Q: The target is a HigA family addiction module antidote protein from Sutterella: MAQQNKGKGRSRRSGSGSTKGQNTLQHPGAVLAQILEDTPTALAAKWFSLSEAELLAVLEGRAPMTAAMAQQAGAVFGTGSAPWLEMQSAWDAAHAETNAPQH

The starting nanobody, numbered sequentially along its chain, is: QWQLVESGGGLVQAGGSLRLSCTASGFTGIIGGMGWYRQTAGNEREWVAFILNSGKASYADSVKGRFTISRDNAKNTVYLQMNSLKPEDTAVYYCAAKEPALIRGGYVTNRYWGQGTPVTVSS

Here is the predicted structure of the unmutated complex.
């Protein structure tokens, strides 16, 4: 049960992780960039119905992969959308440690 | 685990055609995509073409218009139709597959290689 203690914000603490499973948390755009590394960005942007700027923002982890884009990635790569959505959710959870309003 | 087996290489005269095949075996399917690279002695492997599981394809500039990559999902096989062959197309052609593998908290992308099939284009 890991929690952050960086900087200001809420006073939360969590225990350390318990297992040594080696994991890489990646923005789904990073995985997409690895698969598309040889594909011209302009062509890939058309596959996703995005501008090149929009695609680059996702590939570089500056914008989220939307549900619509995850569905396109699932169709394009034959994985279904769920793995892409799960990666984005995990990324968001790791980066959503701001002082947000309660539910 | 994936195994990739290439076939279809050989000797052909310039202007001729060859069709390469690459059959994947192992897991239940191909995730990500498959493609072709080629290599001459003393050089790094050069990307040639890539096809995603959906059938979307991309090509290196040096082969656009002459080579066509295609895929038969029922056979787990990718083809490279090489037309208008030139002596500079002489190389060992390698099939490659990219597989995003789910691990805890994310993906890694694995790349697998076949053993290669030699192609010689004579003048």
């Amino acid at each position: 049960m890991a929690q952050q203690n960086k900087g200001k914000g809420r006073s939360r603490r969590s225990g350390s992780g318990s297992t040594k499973g080696q994991n890489t948390l990646q923005h789904p755009g990073a995985v997409l960039a690895q698969i598309l590394e040889d594909t011209p960005t302009a062509l890939a942007a058309k596959w996703f119905s995005l501008s090149e700027a929009e695609l680059l923002a996702v590939l570089e982890g500056r914008a989220p992969m939307t549900a619509a884009m995850a569905q396109q990635a699932g169709a394009v790569f034959g994985t279904g959308s769920a793995p892409w959505l799960e990666m984005q959710s995990a990324w968001d959870a790791a980066h959503a440690e701001t002082n947000a309003p309660q539910h | 685990q994936w195994q990739l087996v290439e076939s279809g290489g050989g000797l052909v005269q310039a202007g001729g055609s060859l069709r390469l095949s690459c059959t994947a075996s192992g897991f239940t399917g191909i995730i990500g995509g498959m493609g072709w690279y080629r290599q001459t002695a003393g050089n790094e492997r050069e990307w040639v073409a890539f096809i995603l599981n959906s059938g979307k394809a991309s090509y290196a500039d040096s082969v656009k218009g002459r080579f066509t990559i295609s895929r038969d999902n029922a056979k787990n096989t990718v083809y490279l139709q090489m037309n208008s062959l030139k002596p500079e197309d002489t190389a060992v052609y390698y099939c490659a597959a990219k597989e995003p593998a789910l691990i805890r908290g994310g993906y890694v992308t694995n790349r697998y290689w076949g053993q290669g099939t030699p192609v010689t284009v004579s003048s």

A: All structures and binding effects discussed here are predictions, and none has been measured.

Q: What happens with G to K at position 32 in CDR1, together with R to A at position 104 in CDR3?

A: The mutant ranks lower than the start. Binder G32 lies at the edge of target F77, and binder R104 rests against target N23. Lysine may be too long and charged beside that aromatic ring, but the mutant cannot be placed reliably, and either swap could be responsible.

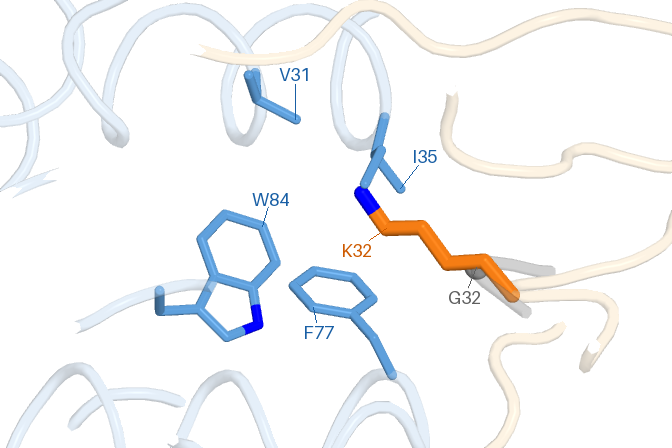
G to K at position 32 is overlaid on the earlier pose, with the old side chain gray, the new one orange, and target V31, I35, F77 and W84 blue. Dashes in these pictures mark polar contacts in a single prediction; the text counts only contacts that most of the models share.

Q: How about I to D at position 30 in CDR1, with K to P at position 98 in CDR3?

A: The pair is predicted to be deleterious. Binder I30 grazes target F77, while binder K98 lies against target I35 and hydrogen-bonds to its backbone. No dependable pose emerges afterward. Proline cannot donate that bond, and aspartate brings charge toward a nonpolar patch, so both are suspects.

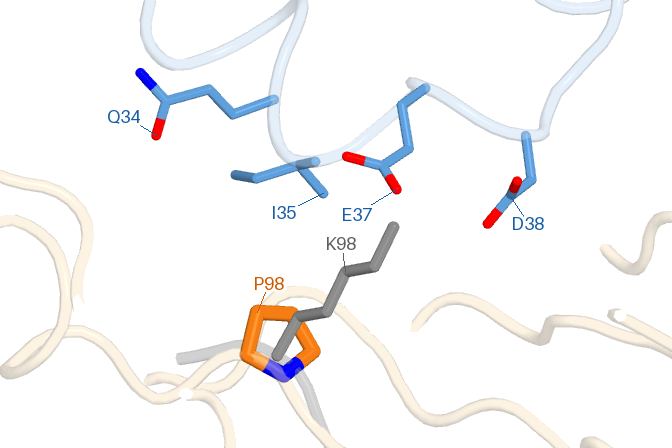
K to P at position 98 is overlaid on the earlier pose near target Q34, I35, E37 and D38.

Q: And K to M at position 56, in CDR2?

A: It ranks below the start. The lysine contacts target W47 and V76. Methionine offers similar reach without the charge, but its binding pose is uncertain, and the contacts do not explain the drop.

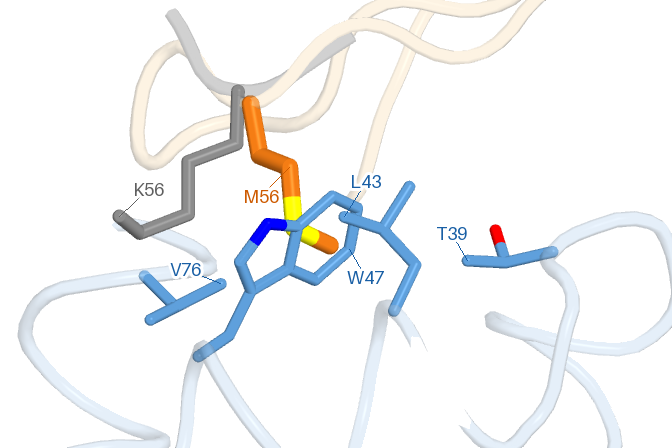
K to M at position 56 is overlaid on the earlier pose near target T39, L43, W47 and V76.

Q: What does A to D at position 57 do?

A: This swap is predicted to destabilize the complex. The alanine just brushes target L43 and W47. A carboxylate probably fits poorly beside those hydrophobic groups, though there is no trustworthy pose to show it.

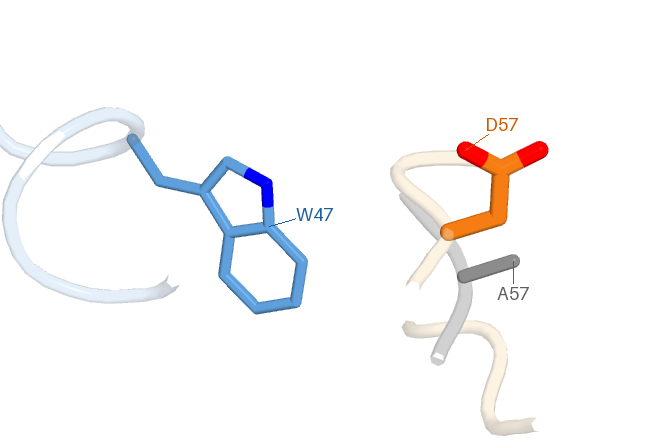
A to D at position 57 is shown with target W47.

Q: What about N to M at position 53, in the same loop?

A: It ranks lower, so the start remains the current lead. The asparagine sits against target F77, whereas the methionine mutant has no well-defined placement. A short polar side chain may suit this part of the loop better, despite the aromatic neighbor.

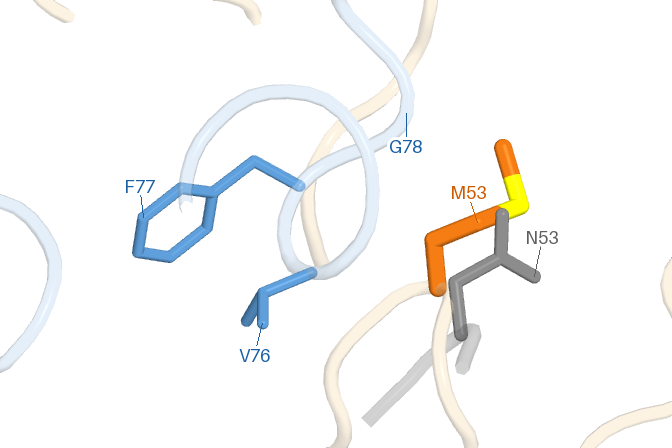
N to M at position 53 is shown with target V76, F77 and G78.

Q: How does S to P at position 58 fare, combined with K to N at position 98?

A: The predicted effect is deleterious. Binder S58 in CDR2 skims target T39, P40 and L43. Proline could strain the backbone there, and asparagine may be too short to keep lysine's bond to target I35. With both swapped and the pose unresolved, neither can be singled out.

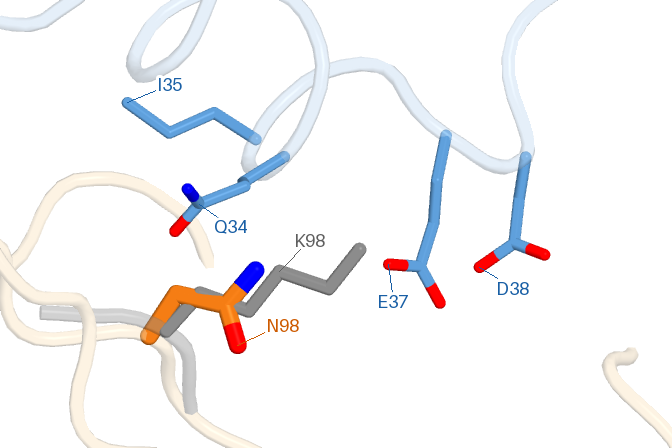
K to N at position 98 is overlaid on the earlier pose near target Q34, I35, E37 and D38.

Q: What comes of L to Y at position 52, in CDR2?

A: It ranks far higher and becomes the current lead. Leucine nestles against target W47, V76 and F77. Tyrosine keeps those contacts, reaches target I35 and L36, and hydrogen-bonds to T39 and the I35 backbone. Its ring seems to fill the hydrophobic site more fully while its hydroxyl finds polar partners. Binder N53 also gains a backbone hydrogen bond with target V76, although binder K56 loses touch with that valine.

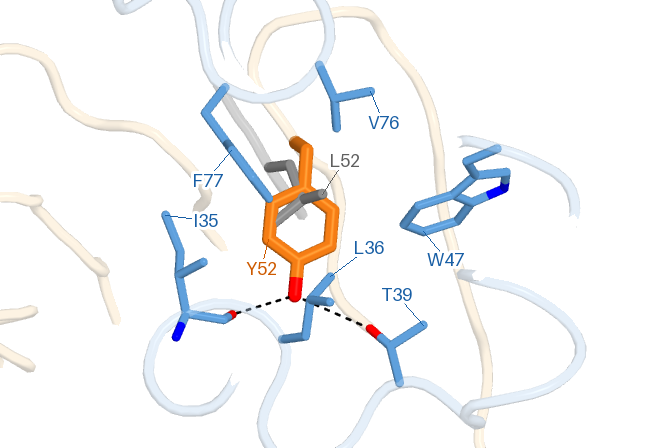
L to Y at position 52 is shown with target I35, L36, T39, W47, V76 and F77.

Q: On that lead, what about Y to F at position 107, in CDR3?

A: It is predicted to be neutral and is not kept. Tyrosine leans on target P83 and M87 and hydrogen-bonds to E86. In a shifted pose, phenylalanine contacts target V31, W84 and M87, so new nonpolar packing may offset the missing hydroxyl.

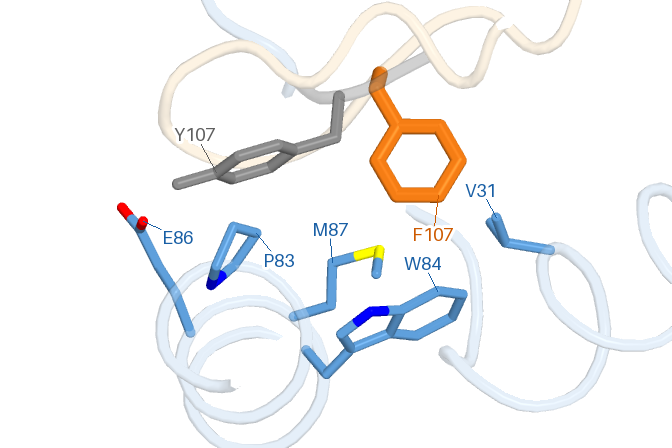
Y to F at position 107 is shown with target V31, P83, W84, E86 and M87.

Q: And Y to L at position 52, plus R to Y at position 111 in CDR3?

A: This mutant ranks far below the current lead and has no reliable pose. It gives up both the hydrogen-bonding ring of binder Y52 and the charge behind binder R111's salt bridge to target E37. The earlier comparison with leucine implicates position 52, but the share due to position 111 is unclear.

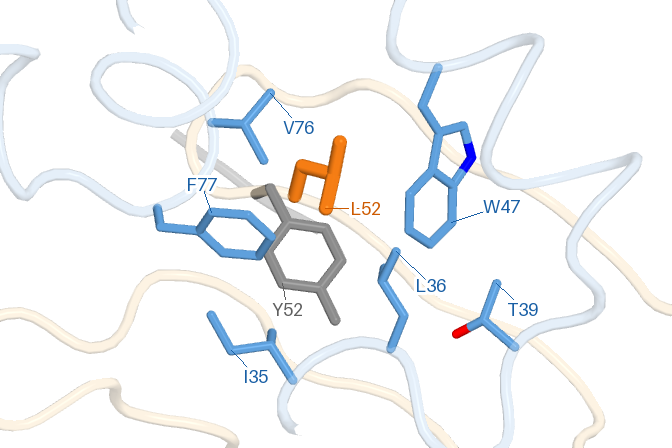
Y to L at position 52 is shown with target I35, L36, T39, W47, V76 and F77.

Q: What follows from R to K at position 104 with V to I at position 108, both in CDR3?

A: The ranking is essentially unchanged, and the lead stays. Binder R104 has a backbone hydrogen bond with target T24, while lysine finds no lasting partner. Either residue at position 108 only grazes target V31 and Q34. The pose moves, but these apparently peripheral sites tolerate the conservative pair.

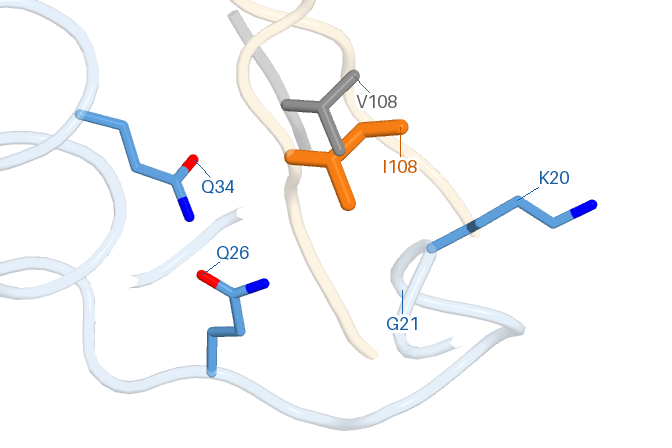
V to I at position 108 is shown with target K20, G21, Q26 and Q34.

Q: How does Y to H at position 107 compare?

A: It ranks about level with the lead and is not carried forward. The pose shifts, and histidine keeps the contact with target M87 but not those with P83 and E86. As with phenylalanine, the E86 hydrogen bond looks dispensable.

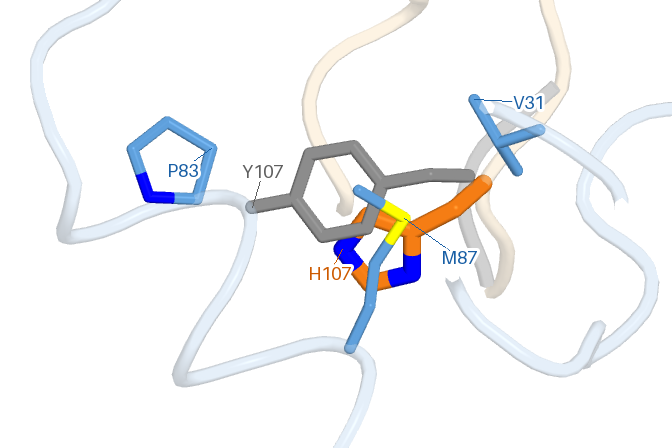
Y to H at position 107 is shown with target V31, P83 and M87, the old binder overlaid on the new pose.

Q: What about R to L at position 111?

A: It is predicted to be strongly deleterious. Leucine cannot replace arginine's salt bridge to target E37, and the binder is no longer placed with confidence. Since this is the only swap, it suggests that positive charge matters here.

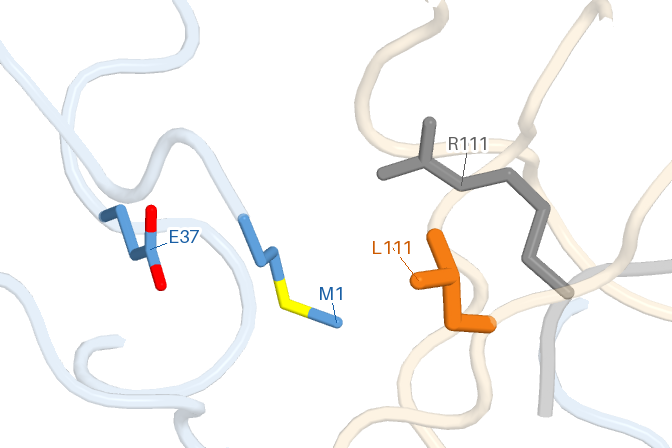
R to L at position 111 is shown with target M1 and E37.

Q: And S to V at position 54, in CDR2?

A: That ranks lower than the lead. Serine hydrogen-bonds to the backbone of target V76 through both its own backbone and its hydroxyl. Valine touches target A75 and V76 without those bonds, and in the altered pose binder Y52 loses its bond to target T39. Added hydrophobic contact seems a poor trade for that polar anchoring.

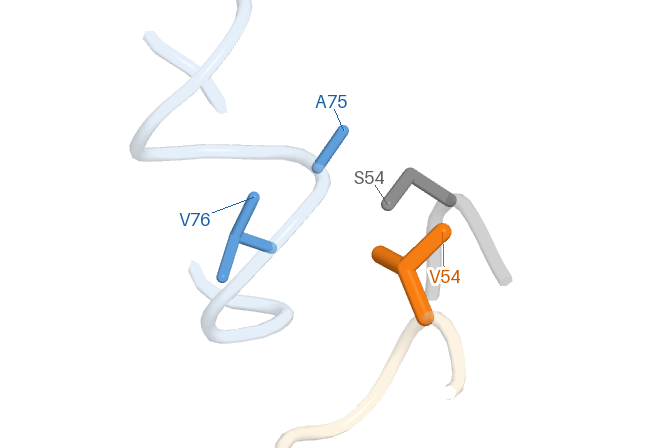
S to V at position 54 is shown with target A75 and V76.

Q: What happens with Y to D at position 52 alongside A to L at position 57?

A: The pair is predicted to destabilize the complex greatly, and no credible pose remains. Aspartate would put a short, charged group where the ring meets target I35, L36, W47, V76 and F77. That is a likely cause, though leucine might also crowd target L43 and W47.

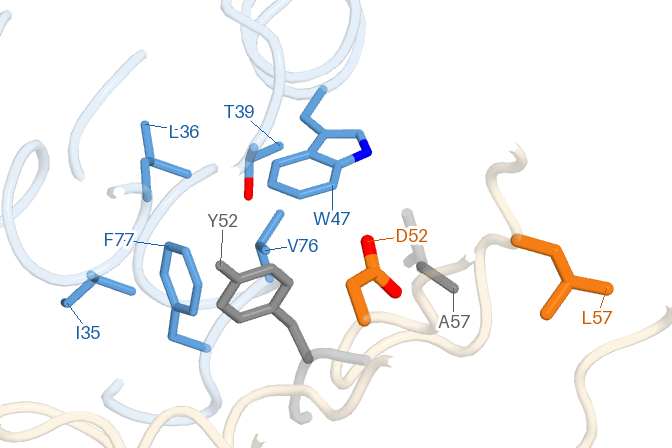
Y to D at position 52 and A to L at position 57 are shown with target I35, L36, T39, W47, V76 and F77.

Q: How about G to V at position 32?

A: This swap is predicted to be beneficial, and the mutant becomes the current lead. Glycine scarcely reaches target I35, V76 and F77, whereas valine settles against I35 and F77. A compact nonpolar group plausibly fills spare room there. As the pose adjusts, binder S58 gains contact with target T39, and binder N53 loses its backbone bond with target V76.

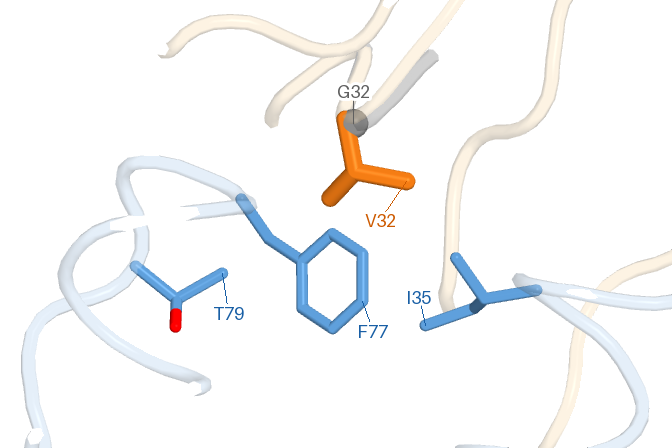
G to V at position 32 is shown with target I35, F77 and T79, the old binder overlaid on the new pose.

Q: What about P to L at position 100 with R to K at position 111, both in CDR3?

A: The mutant ranks higher, so both swaps are kept. Proline rests on target I35, while leucine only skirts target V31, T79, P83 and W84. Lysine preserves the salt bridge to target E37. The pose changes, bringing binder I30 against target T79 and giving binder Y107 packing and a hydrogen bond with target E86. The benefit may come from this repositioning, but neither swap can take sole credit.

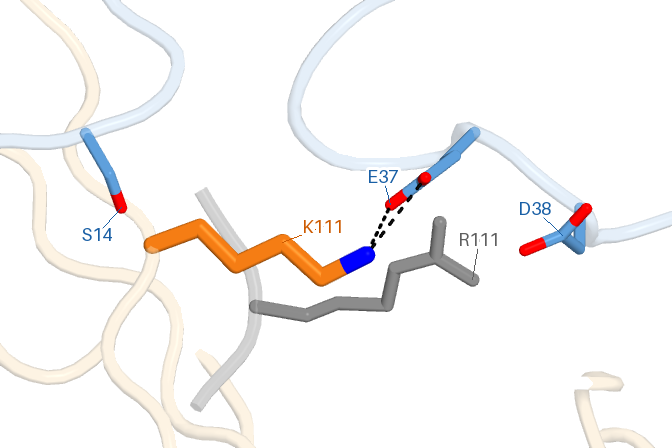
R to K at position 111 is shown with target S14, E37 and D38.

Q: Which design ranks highest overall?

A: The one carrying V32, Y52, L100 and K111, which ranks far above the start and has a confidently predicted interface: QWQLVESGGGLVQAGGSLRLSCTASGFTGIIVGMGWYRQTAGNEREWVAFIYNSGKASYADSVKGRFTISRDNAKNTVYLQMNSLKPEDTAVYYCAAKELALIRGGYVTNKYWGQGTPVTVSS

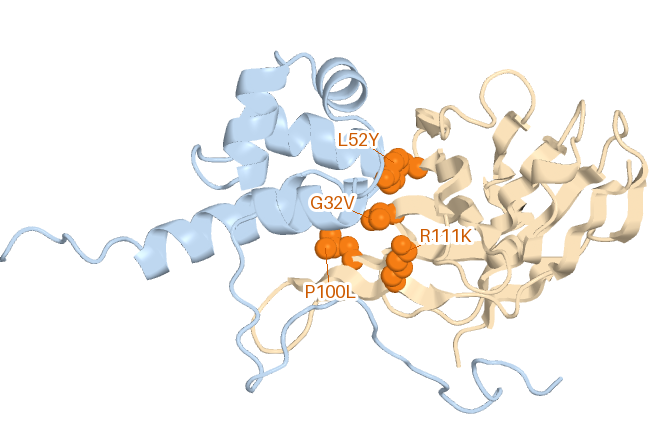
The whole final complex is shown with the target pale blue, the binder pale orange, and side chains that differ from the start as orange spheres.

Q: What does this target want from a binder?

A: The predictions favor filling the hydrophobic patch around target I35, L36, W47 and F77. Tyrosine at binder position 52 does so while adding a hydrogen bond, and a compact valine at position 32 supports it. They also favor a positive side chain at position 111, facing target E37, and a small hydrogen-bonding serine at position 54, facing the backbone of target V76.

Binder N53 and K56 are both preferred over methionine. Binder K98 engages target I35 and E37, though its swaps come only in pairs. Position 107 accepts several aromatic rings, and positions 104 and 108 tolerate conservative change.

The predictions argue against aspartate at position 57 and valine at position 54, and most strongly against losing the tyrosine at position 52 or the positive charge at position 111.